Student: The target is PET54, a protein from the yeast Saccharomyces cerevisiae, with this sequence: MKASSKAIKLVLDHLKSTGRVLGSVESGNSATISEKTASVNKQQQLQEKKPSVLQYRSYNPYLVKEDFLSILPENLYKKRGQFTNELDFQLMKVRDPKYFQFKDQYYLFFNDYNSLTEYIKLTKHSRINKIRVKMTPLAQPLPTLLTKLQRYSKNLYNAFRSSEQYFEGLNEKVDVSGEFTTNQLRSILDSVEEIENKSVLVWNIPTKLRSHDILNYFWFYNIRSSFKIYWDDEMKRNLRFISFENSHDAYRFKRNYHGLLAKELLTLSEKGDAADYSLEMDDSKILIEHLSE

The starting design is a helical minibinder of 120 residues: SDEVRRLLQYAPFYLNFAQLNIILAMELADQGDYEEAIRLFNEALEILEKALDLLDQARKKAEELGDPSLAEKIRDSMKYARELLELAAQRIQRAAQKLKEQGDLEKAEELLRKAEELEE

Predicted complex (target, then binder):
Amino acid sequence: MKASSKAIKLVLDHLKSTGRVLGSVESGNSATISEKTASVNKQQQLQEKKPSVLQYRSYNPYLVKEDFLSILPENLYKKRGQFTNELDFQLMKVRDPKYFQFKDQYYLFFNDYNSLTEYIKLTKHSRINKIRVKMTPLAQPLPTLLTKLQRYSKNLYNAFRSSEQYFEGLNEKVDVSGEFTTNQLRSILDSVEEIENKSVLVWNIPTKLRSHDILNYFWFYNIRSSFKIYWDDEMKRNLRFISFENSHDAYRFKRNYHGLLAKELLTLSEKGDAADYSLEMDDSKILIEHLSE
Amino acid sequence: SDEVRRLLQYAPFYLNFAQLNIILAMELADQGDYEEAIRLFNEALEILEKALDLLDQARKKAEELGDPSLAEKIRDSMKYARELLELAAQRIQRAAQKLKEQGDLEKAEELLRKAEELEE
Repeated sequence: MKASSKAIKLVLDHLKSTGRVLGSVESGNSATISEKTASVNKQQQLQEKKPSVLQYRSYNPYLVKEDFLSILPENLYKKRGQFTNELDFQLMKVRDPKYFQFKDQYYLFFNDYNSLTEYIKLTKHSRINKIRVKMTPLAQPLPTLLTKLQRYSKNLYNAFRSSEQYFEGLNEKVDVSGEFTTNQLRSILDSVEEIENKSVLVWNIPTKLRSHDILNYFWFYNIRSSFKIYWDDEMKRNLRFISFENSHDAYRFKRNYHGLLAKELLTLSEKGDAADYSLEMDDSKILIEHLSE
Repeated sequence: SDEVRRLLQYAPFYLNFAQLNIILAMELADQGDYEEAIRLFNEALEILEKALDLLDQARKKAEELGDPSLAEKIRDSMKYARELLELAAQRIQRAAQKLKEQGDLEKAEELLRKAEELEE
């Protein structure tokens, strides 16, 4: 998979040369830095109710923490080798809570508001992949953010356990009770990261292969849960969620099967009659997205 | 309004699927498998065309409902989809040229003709 990093970079470089980071369609929320800056200066002592979170809008789903660290002044980056103590933040790729699809934005969770403010100042003129960064403090109050993240975390945890728990849990009320603290936020983020490291989204596994068949055929990958999470009538394609007992098997699964012809998987799995699926799965390849990438 | 929001809820699936195809295709092209790379780029083009059609329908409904703010957001997503489509078309042409350099002229000519039909 060394070539995948190069290919990703080339796609991003091309898109950057055409010049735009597109906002999320469903959010339509571009809280401008000037609007948030004025609010922030006035309300610094109200930070205990607002999270110290920066929002970064990008259609690039492959940004990692190093991308956000490398745009800091070179002195700070090189001098410490670790920025975790002074400008420590957790990075989260924002995904929708039902289908786990990337929502064209990232959250950077800082320990305090002073660190957030310093990061903005230090990166004001920086670029990620040649695109000028625009970091915006999240306007949502902490209770709203926690409720949103708890819904995502619960759905992800249920999916990790089983299809039955996922589908039963979709309509359950999220019980957000008690005081809202930064420790709760950190706990949610750590739990999400652990599960995302062990989970993939897979396009184009033949629909004849059910969860039992997946578990039997891939027995040496220690799959915990596998189910079809989405079917699109227009694309005639399915999306499957698969979780693993460990992250190594999740990465190994992607390495070994990303790009495999879907009809070859049907033949290998002993589910025999590919004719029933060939109209929907002509030359389709299995495409795998690891949730933590 | 709710119908438009539902359509927009699913637009990321098409865009993410197309991106996955493009990235895999670029990996294959880096390995010298230009024929397969072009096939995946073409799958991305097909999905992007469907995404643009869906987004255009949603945009028209948003304008009919008198929501110009929503229509503008949809136009932004359409612009992104068109940028991906242009990238895939350009990469098809590069890969076809590489096939021609390998002496596979019949395949290269067919793939170049297909790329030119997309008119990007």

Where does it sit on PET54?

Tutor: Mainly through helix 1, it lies against target strands bearing W203, Y230 and L287, and nearby loops bearing Y59, Q101 and M235. Both the structures and the binding effects come from computation, not measurement.

Student: Each variant is compared with the incumbent, the best design so far. Is L20W a favourable mutation?

Tutor: No, it is predicted to be very unfavourable. The binder's L20, on helix 1, rests against target L287, and with tryptophan there is no reliable bound arrangement. The indole may be too bulky, so leucine stays.

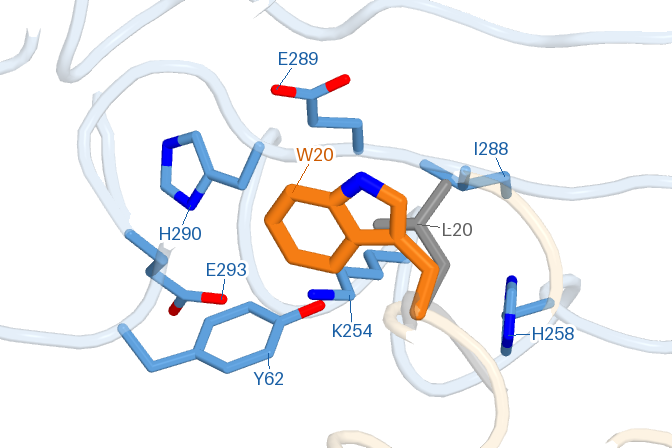
L20W with the old binder laid onto the new pose, showing the old side chain in gray, the new in orange, and target Y62, K254, H258, I288, E289, H290 and E293 in blue. The close-ups each come from a single predicted structure, whose polar contacts are dashed; some don't hold up in repeat predictions, and the text doesn't count them.

Student: If the F17Y variant were built, would it beat the incumbent?

Tutor: Yes, it is expected to. On helix 1, either ring lies against target W203, M235, R237 and L287, but tyrosine adds hydrogen bonds to target N204 and R237. Its hydroxyl probably satisfies the polar rim of a hydrophobic patch. Binder R39 also gains a salt bridge to target D283. F17Y is carried forward.

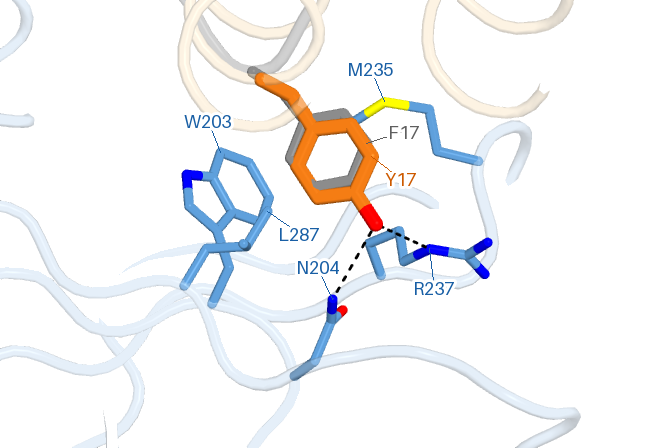
F17Y with target W203, N204, M235, R237 and L287.

Student: Is L24I predicted to strengthen or weaken binding?

Tutor: To weaken it greatly, so leucine stays. In the incumbent, this helix 1 residue only grazes target H258, G259, K285 and L287, yet the variant cannot be placed with confidence. Isoleucine's branching near the backbone may suit the helix less well, but such light contacts don't explain the size of the loss.

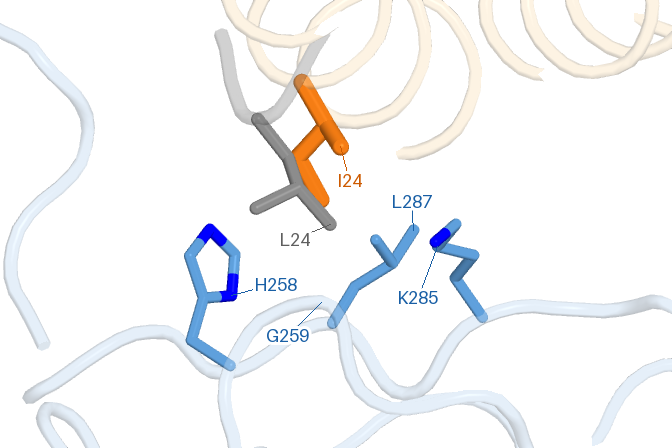
L24I with target H258, G259, K285 and L287.

Student: Might the N16W variant bind more poorly?

Tutor: No, predicted binding is similar. The binder's N16, on helix 1, hydrogen-bonds to target Q101. Tryptophan instead covers target Q101, L201 and L239 and hydrogen-bonds to E289. However, the binder shifts: its Y10 leaves target Y230, its F13 leaves target Q101, and its R39 salt bridge goes. Gains and losses may cancel, and the mutation isn't kept.

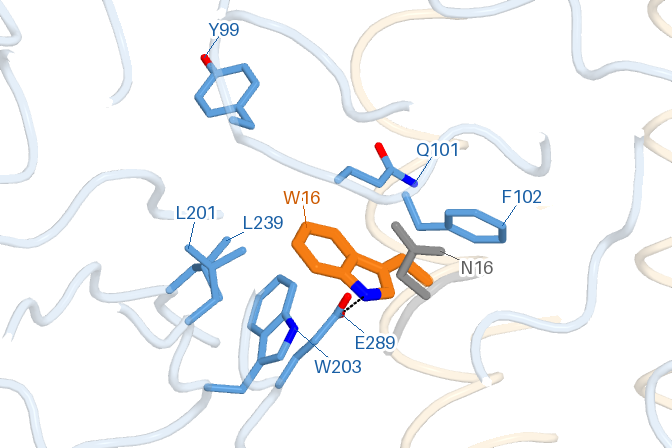
N16W with target Y99, Q101, F102, L201, W203, L239 and E289.

Student: Should Y17H be avoided?

Tutor: Yes, modelled binding drops sharply, and no dependable pose remains. Histidine is smaller and more polar than tyrosine, so it probably cannot both cover the patch around target W203 and reach N204 and R237. The binder keeps Y17.

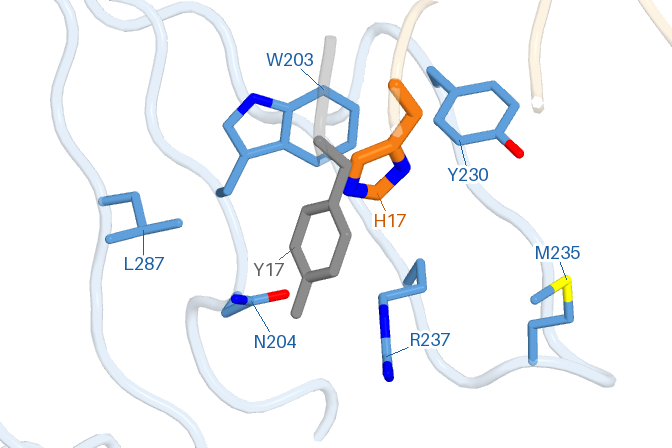
Y17H with target W203, N204, Y230, M235, R237 and L287.

Student: What happens to binding in the N16Y variant?

Tutor: It is predicted to go up a great deal. In place of asparagine's hydrogen bond to target Q101, tyrosine nestles among target Q101, F102, L201, W203, L239 and E289, hydrogen-bonding to the last. As the pose shifts, binder F13, Q19 and L20 gain contacts with target L239, D104 and P61 respectively, while binder Y14 loses its packing against target D232 and binder R39 its salt bridge.

Tryptophan also reaches target E289 with no net benefit, so tyrosine's advantage may lie in a shape that also fits against target F102 and W203. This variant becomes the incumbent.

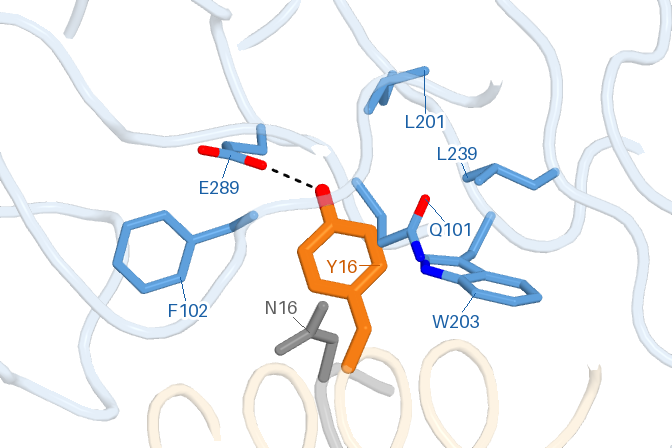
N16Y with target Q101, F102, L201, W203, L239 and E289.

Student: Is Y17Q a favourable change?

Tutor: No, the prediction is strongly unfavourable, with no trustworthy placement of the binder. Glutamine can form hydrogen bonds, but has no ring to lay against target W203, M235, R237 and L287. Taken with phenylalanine and histidine, this suggests that a hydrophobic ring comes first here and polar contacts add to it. Tyrosine stays.

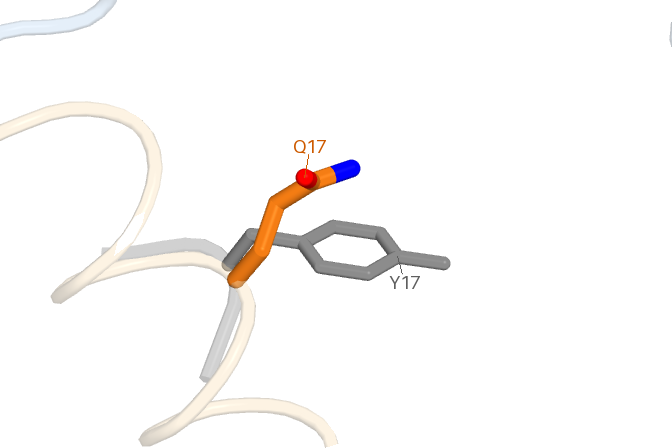
Y17Q with the old binder laid onto the new pose and no target residue near enough to draw.

Student: Would a Y10H variant outdo the incumbent?

Tutor: Yes, that is the prediction. The binder's Y10, on helix 1, leans on target Y230. Histidine keeps that contact, adds a hydrogen bond to the same residue and also touches target D232. A compact polar ring seems better suited to this polar spot, and Y10H is kept.

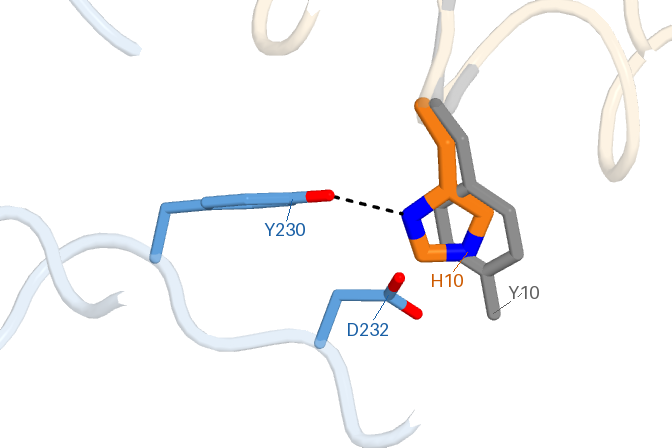
Y10H with target Y230 and D232.

Student: Do H10R, Y80I and L84M together strengthen or weaken binding?

Tutor: They are predicted to weaken it slightly. Arginine trades histidine's contacts with target Y230 and D232 for salt bridges to D232 and E234. On helix 3, binder Y80 lies against target Y59 and D104, whereas isoleucine meets target S4, S5, A7 and I8. Binder L84 also touches target Y59, while methionine finds no lasting partner.

Binder L87 loses target Y59 as well, so releasing that ring may be the cost, though no single mutation can be blamed. None is kept.

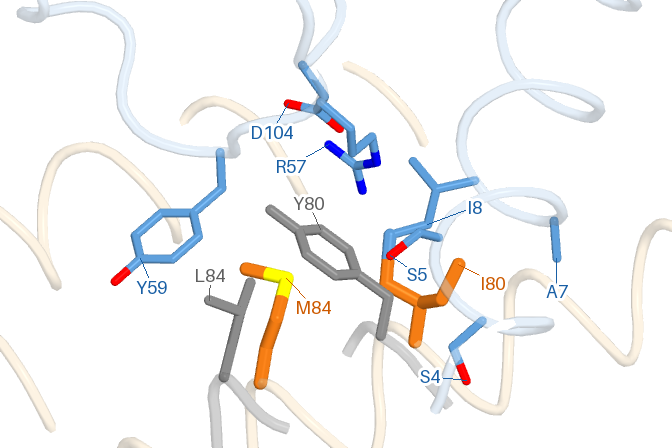
Y80I and L84M with target S4, S5, A7, I8, R57, Y59 and D104.

Student: Might a variant with R5Y, I23E and Y80H bind more poorly?

Tutor: Yes, poorer binding is expected. On helix 1, position 5 has no stable target contact with either residue. Binder I23 sits against the target loop from Y59 to Y62; glutamate holds only Y62 of that loop, with a hydrogen bond, and touches target I8. Histidine at binder position 80 keeps target Y59 but exchanges D104 for K16.

The pose moves too, and binder Y16 loses target Q101, F102 and L201. A charge may be unwelcome against that loop, but the three effects can't be separated. The incumbent stands.

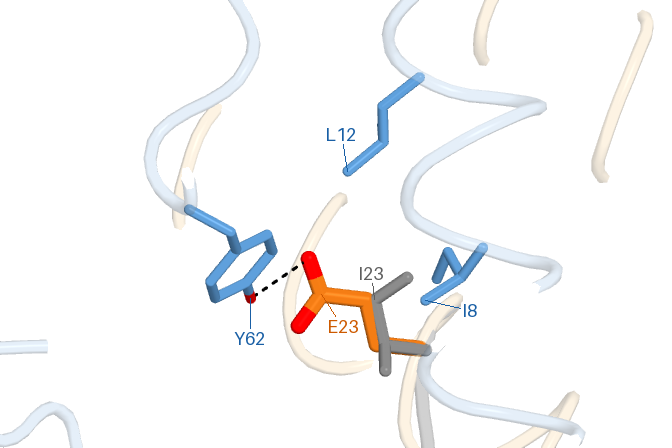
I23E with the old binder laid onto the new pose, beside target I8, L12 and Y62.

Student: Should the combination of P12R, I23L and S77E be avoided?

Tutor: No, it boosts predicted binding slightly. Binder P12, on helix 1, only brushes target Q101, while arginine lies along target Q101 and K103 and forms a salt bridge with D104. Replacing proline may also steady the helix. Leucine at binder position 23 touches the same loop residues as isoleucine. On helix 3, S77 has no regular partner, whereas glutamate pairs with target R57, albeit near the like charge of target D104.

Elsewhere, binder Y14 gains a hydrogen bond to target E234, and binder H10 loses target Y230. The new charge pairs may help, but credit belongs to the set, and all three go forward.

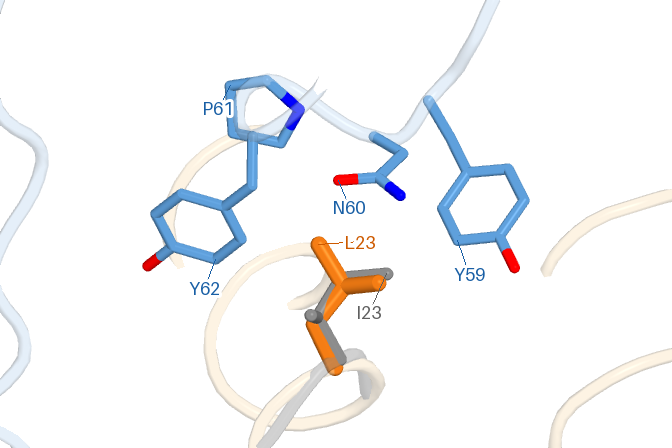
I23L with target Y59, N60, P61 and Y62.

Student: What happens to binding with I22V?

Tutor: It is expected to stay put. Binder I22, on helix 1, just skims target Y59, and the shorter valine makes no persistent contact. Binder Y80 loses target Y59 and D104, perhaps offset by binder I38 and E49 reaching target S4 and H14. Isoleucine is retained.

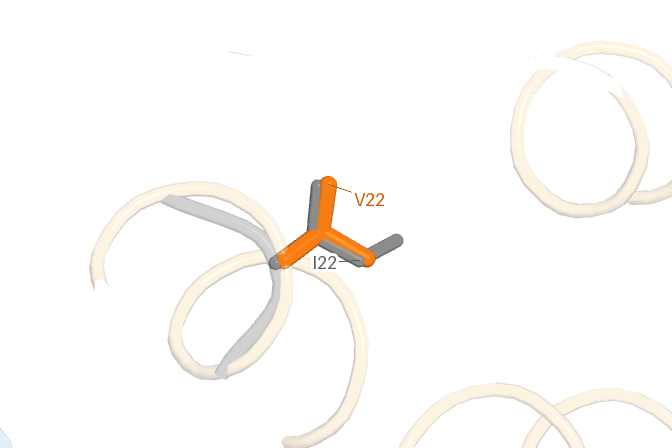
I22V with the old binder laid onto the new pose and no target residue within drawing distance.

Student: Is I47F favourable?

Tutor: It is predicted to be neutral. Binder I47, on helix 2, rests on target M235, and phenylalanine extends that to R237. Meanwhile binder F13 loses target L239, and binder Y14 its hydrogen bond to target E234. The trade appears even, so the incumbent is unchanged.

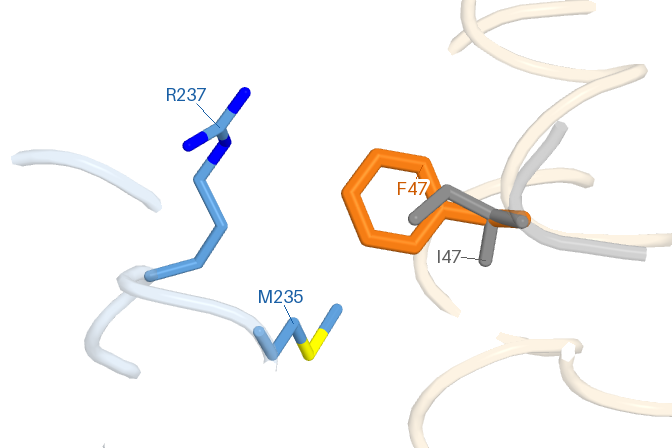
I47F with target M235 and R237.

Student: Assuming I47Y were built, would it beat the incumbent?

Tutor: Probably not; it is predicted to fall short. Tyrosine keeps target M235 and hydrogen-bonds to R237, but binder F13 and Y14 suffer the same losses as with phenylalanine, and binder H10 switches its hydrogen bond from target D232 to Y230. Accommodating the hydroxyl may cost more than its bond returns, though the contacts don't settle this. Isoleucine stays.

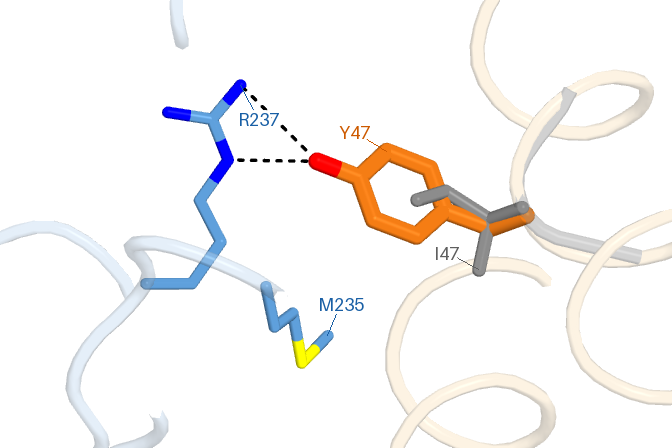
I47Y with the old binder laid onto the new pose, beside target M235 and R237.

Student: Which design is best overall?

Tutor: The one carrying Y10H, P12R, N16Y, F17Y, I23L and S77E. It is predicted to bind far better than the start, with a confidently modelled interface. Its sequence is: SDEVRRLLQHARFYLYYAQLNILLAMELADQGDYEEAIRLFNEALEILEKALDLLDQARKKAEELGDPSLAEKIRDEMKYARELLELAAQRIQRAAQKLKEQGDLEKAEELLRKAEELEE

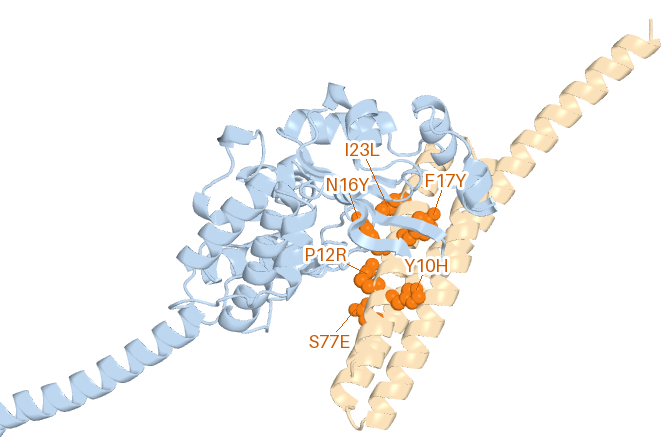
The whole final complex, with the target in pale blue, the binder in pale orange and side chains that differ from the start as orange spheres.

Student: So what does PET54 want from a binder?

Tutor: The predictions favour tyrosines at binder positions 16 and 17, with rings on the hydrophobic surface around target W203 and hydroxyls available to target E289, N204 and R237. Along the same helix, they favour histidine at 10, leucines at 20 and 24, and an aliphatic residue at 23. Binder R12 and E77, opposite target D104 and R57, have modest support as part of a set, and keeping binder Y80 and L84 against target Y59 also rests on combined mutations.

They argue against tryptophan at binder position 20, isoleucine at 24, histidine or glutamine at 17, and tyrosine at 47, where isoleucine or phenylalanine serves. An added contact has to be weighed against what the rest of the interface gives up.